# Designing a minibinder against RimM

The target is ribosome maturation factor RimM from Thermodesulfobacteriota.

Target sequence: MDKITLVHIGKVLRPHGLKGELCIDIYADSPFLLDRVARIYLQQPGHKPKPFAVTAWQPHGRRIILRLDRFNGMRDEAARWTGADILMRARDLPPLEEGEYFCHQLVGCEVFLGSGDLLGRLDGVQSCSGREVWSIVTDGGREVLFPAENEFVRSVDVQANRIVIDPPPGLLDIYL

Starting binder: GRVIVYYTDDLVRAMERVHRELERLGYSIERVEREGDVRKMFAYRERDGRREDPITIFIKKEQ

All structures and binding effects here are computed predictions, not measurements.

## Design 1

What does E30->A/R31->K do to the starting binder?

Prediction: The modelled interaction is about unchanged, so the start remains the incumbent. On the binder's second strand, position 30 only grazes target Q58 and P59 with either side chain. K31 rests against Q58 as arginine did, with its positive charge near target R67.

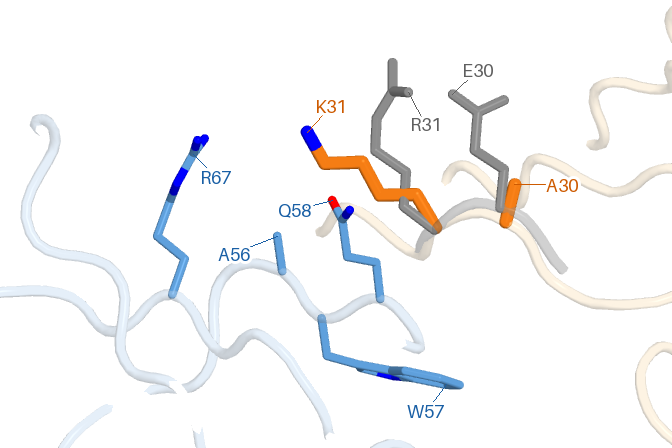
R31->K/E30->A near target Q58 and R67, with old side chains gray, new ones orange and target residues blue. Here and below, any dashes link polar atoms that lie close in one sampled model; a bond that most other predictions lack is treated as absent in the text.

## Design 2

How does the binder fare with M15->E in its first helix and R34->I in its second strand?

Prediction: It is expected to be a weaker binder, with no reliable placement. M15 lay against target D35, which glutamate might repel. R34's side chain hydrogen-bonded to the backbone of target L34, D35 and V37, which isoleucine cannot do.

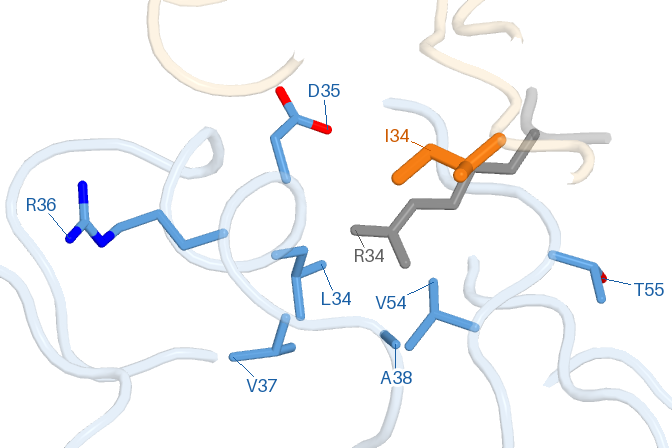
R34->I, laid onto the earlier design's pose, near target L34, D35 and V37.

## Design 3

What about M15->N/E33->D?

Prediction: The modelled interaction gets weaker, and the pose is uncertain. Binder M15 touched target D35, and E33, on the second strand, touched target A56. Both replacements are shorter and may fall short of those partners.

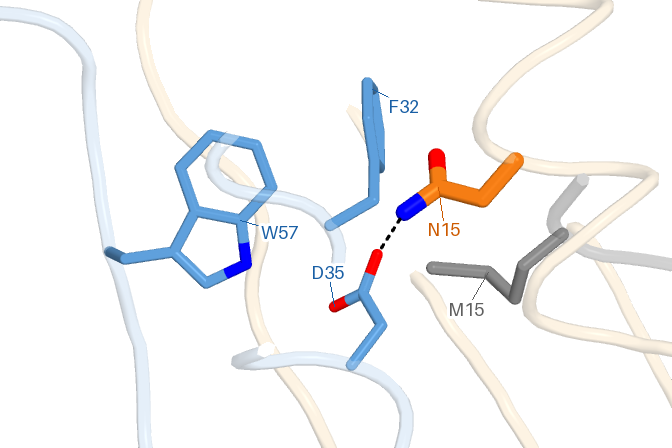
M15->N beside target F32, D35 and W57.

## Design 4

What happens with V32->W/E33->Q in the second strand?

Prediction: Weaker binding is expected, without a settled pose. Binder V32 lay against target W57 and paired with it backbone to backbone. Tryptophan may crowd that pairing, while glutamine removes the charge beside target A56.

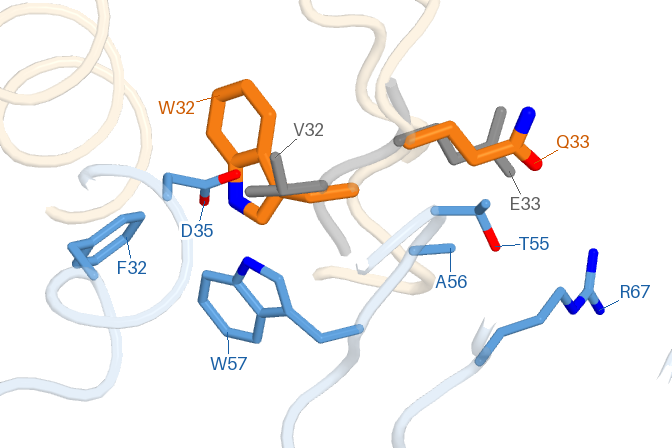
V32->W/E33->Q near target A56, W57 and R67.

## Design 5

How does H19->R/R34->K compare with the incumbent?

Prediction: This is expected to be a weaker binder, and its position is unclear. In the first helix, H19 touched target F32 and hydrogen-bonded to D35, a fit that the longer arginine may not reproduce. Lysine keeps binder R34's charge but lacks the branched tip that reached the target backbone.

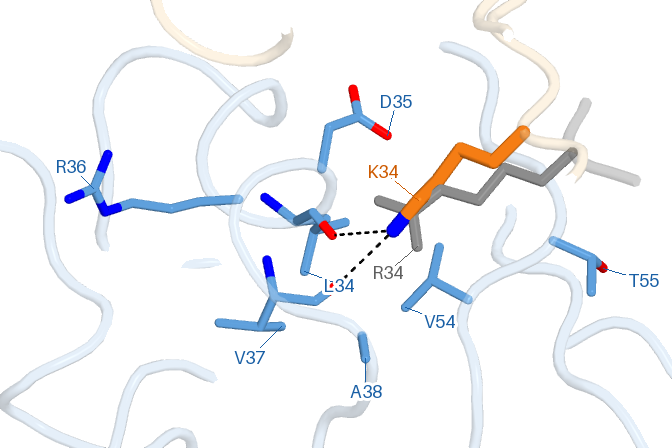
R34->K near target L34, D35 and V37.

## Design 6

What follows from V32->I/E33->R?

Prediction: The modelled interaction weakens, leaving no dependable pose. Isoleucine adds bulk where binder V32 met target W57. Arginine reverses the charge beside target A56 and might be repelled by nearby R67.

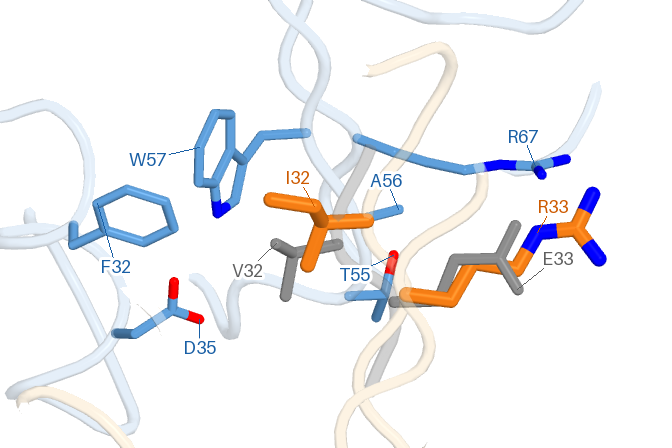
V32->I/E33->R near target A56, W57 and R67.

## Design 7

What is the effect of two tyrosines, R31->Y/E33->Y?

Prediction: A weaker binder is expected, with no clear docking position. The original flexible side chains lay against target Q58 and A56, and rigid rings may fit this stretch poorly.

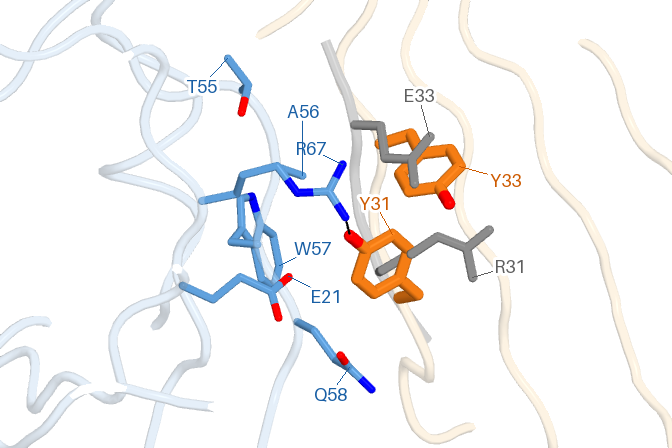
R31->Y/E33->Y near target A56, Q58 and R67.

## Design 8

Where does R31->M/A43->V take the binder?

Prediction: The modelled interaction gets much stronger, and this becomes the incumbent. M31 keeps the contact with target Q58 without bringing a positive charge near R67, which may help. Position 43, on the third strand, has no steady target contact before or after, though valine generally suits strands. Neither mutation is tested alone.

Elsewhere, binder V12 gains contact with target D35, and binder M15 and E16 with target F32. E16 loses its salt bridge to target R36, H19 its hydrogen bond to D35, and R34 its hydrogen bond to the D35 backbone.

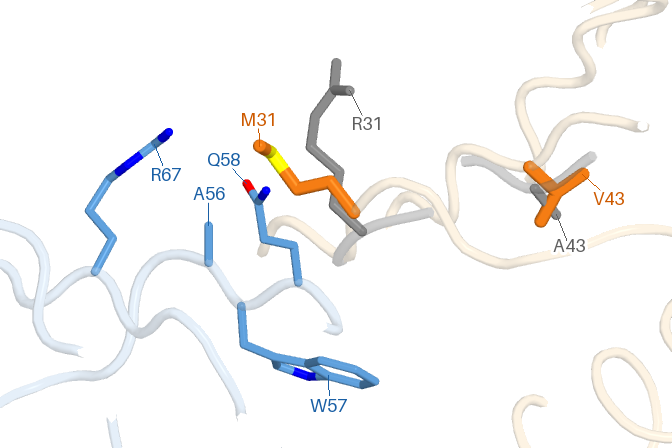
R31->M/A43->V, with target A56, W57, Q58 and R67.

## Design 9

What does R34->T/M41->W do to this new incumbent?

Prediction: It is expected to be a much weaker binder, with no trustworthy pose. Threonine cannot supply R34's salt bridge to target D35 or easily reach the backbone of L34 and V37. On the third strand, tryptophan may be too bulky where M41 met target F32.

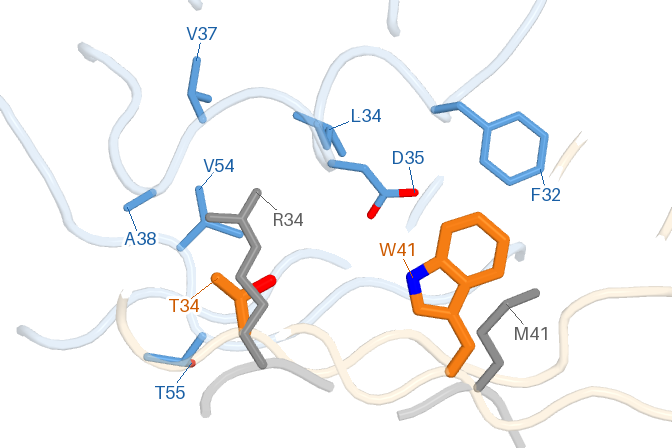
R34->T/M41->W near target F32, D35 and V37.

## Design 10

And M15->Y/M31->Q?

Prediction: The modelled interaction gets far weaker, and the placement is unresolved. Binder M15 fitted against target F32 and D35, where a ring may be awkward. Glutamine makes the surface facing target Q58 more polar.

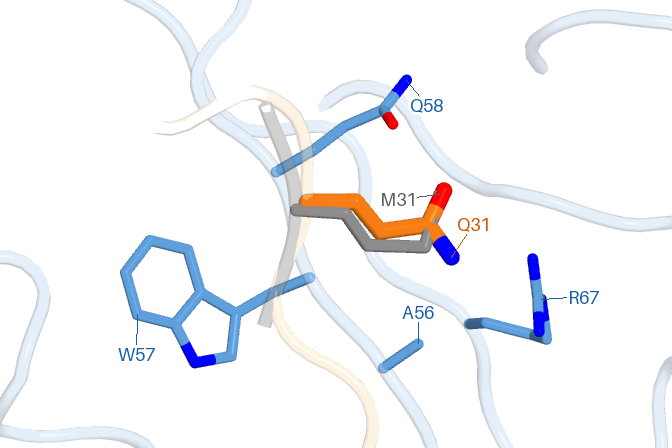
M31->Q beside target Q58 and R67.

## Design 11

How does E33->I/R34->G fare?

Prediction: Much weaker binding is expected, with the pose in doubt. In the incumbent, E33 forms a salt bridge with target R67, and R34 with target D35. Neither replacement can do so, and glycine may also loosen the strand that pairs with target T55.

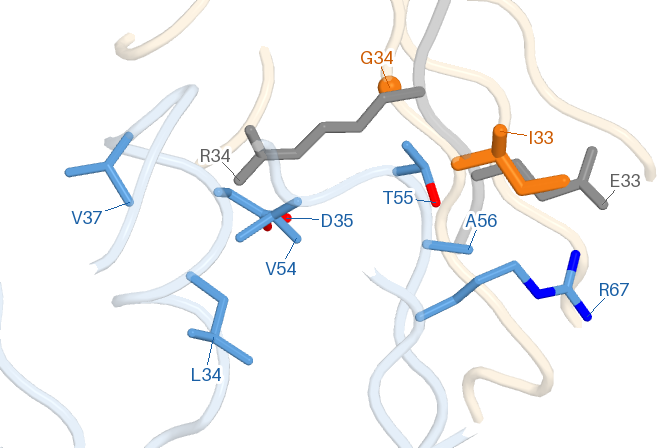
R34->G/E33->I near target D35, T55 and R67.

## Design 12

What comes of M31->R/R34->K?

Prediction: The modelled interaction weakens sharply, and no convincing pose emerges. Arginine returns a positive charge beside target Q58, and lysine again may miss R34's hydrogen bonds to the target backbone. Both designs containing K34 lose ground, though each carries a second mutation.

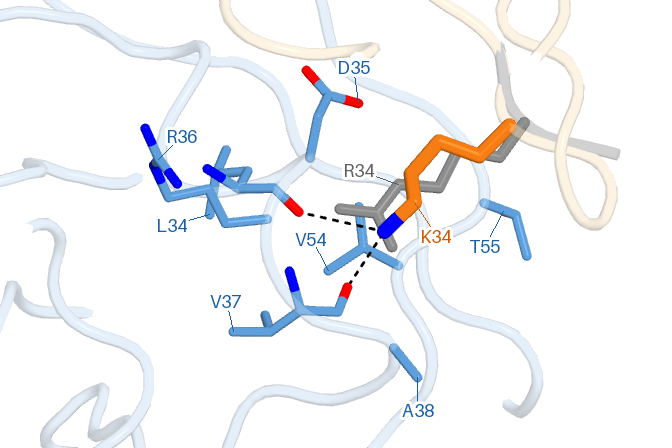
R34->K beside target L34, D35 and V37.

## Design 13

What happens with E16->G/V32->I?

Prediction: This is expected to be a far weaker binder, of uncertain orientation. Binder E16 hydrogen-bonded to target S30 and touched F32. Glycine removes that side chain and may destabilize the helix, while isoleucine again adds bulk by target W57.

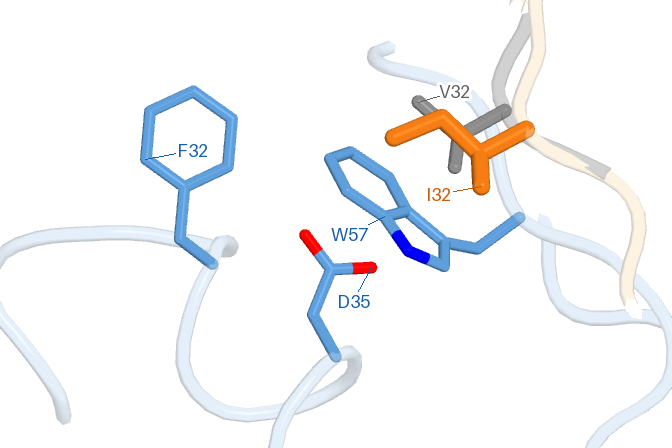
V32->I near target F32, D35 and W57.

## Design 14

How about V12->K/V32->W?

Prediction: The modelled interaction gets much weaker, with no firm placement. In the first helix, V12 sat against target D35 and R36, and lysine could be repelled by the latter. Tryptophan may again be too large beside target W57.

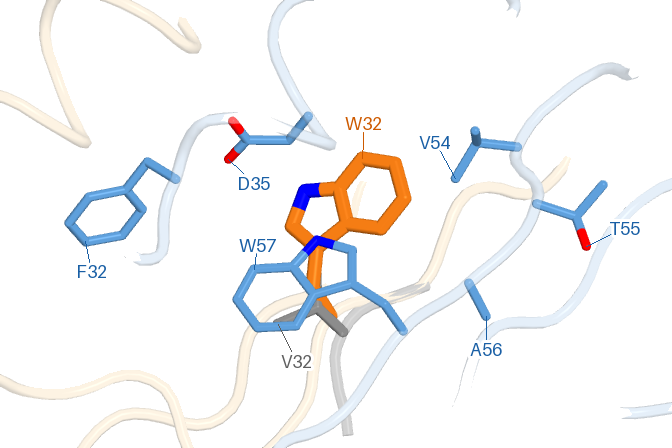
V32->W near target F32, T55 and W57.

## Design 15

What does H19->V/E33->I bring?

Prediction: A much weaker binder is expected, and its pose cannot be pinned down. Valine may not reach target F32 as H19's ring did, and isoleucine gives up the salt bridge to target R67.

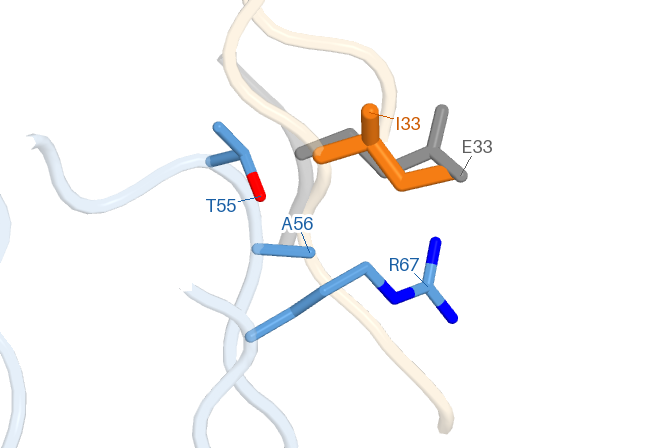
E33->I near target T55, A56 and R67.

## Design 16

What is the effect of V3->I in the first strand and D9->E in a loop?

Prediction: The design is expected to be a much stronger binder and becomes the incumbent. Neither position touches the target steadily, before or after, but neighbouring binder D10 gains a salt bridge to target R36. A local adjustment may be responsible, although the contacts do not show how or through which mutation.

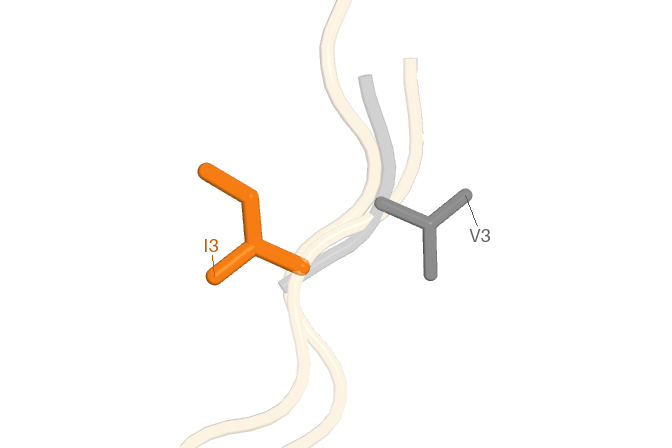
V3->I, with no target residue close enough to be drawn.

## What this target wants

Design 16 is the overall best. It carries V3->I/D9->E/R31->M/A43->V, has a confidently modelled interface and is predicted to bind much more strongly than the start.

Final sequence: GRIIVYYTEDLVRAMERVHRELERLGYSIEMVEREGDVRKMFVYRERDGRREDPITIFIKKEQ

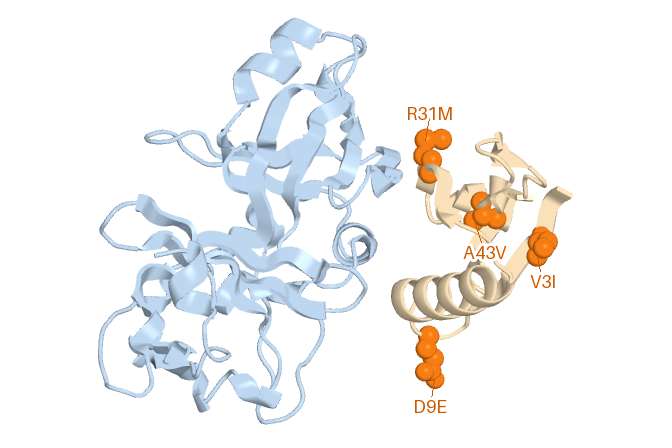
The final complex, with the target pale blue, the binder pale orange and side chains that differ from the start as orange spheres.

The predictions favor a binder strand that pairs through V32 and R34 with the backbone of target W57 and T55. Along it, they favor methionine at 31 against target A56 and Q58, compact valine at 32, glutamate at 33 for target R67, and arginine at 34 for target D35 and the backbone of L34 and V37.

Target F32 is covered by binder V12, M15, E16, H19, I29 and M41, a largely nonpolar set. Complementary charges complete the modelled interface, with binder D10 meeting target R36 and binder R39 meeting target D35.

The predictions argue against enlarging binder position 32, replacing M15, E33 or R34, or disturbing the other side chains around target F32. Since every mutation comes paired with another, these are patterns rather than isolated effects. Positions away from the target also deserve attention, as three of the four retained mutations make no steady contact with it.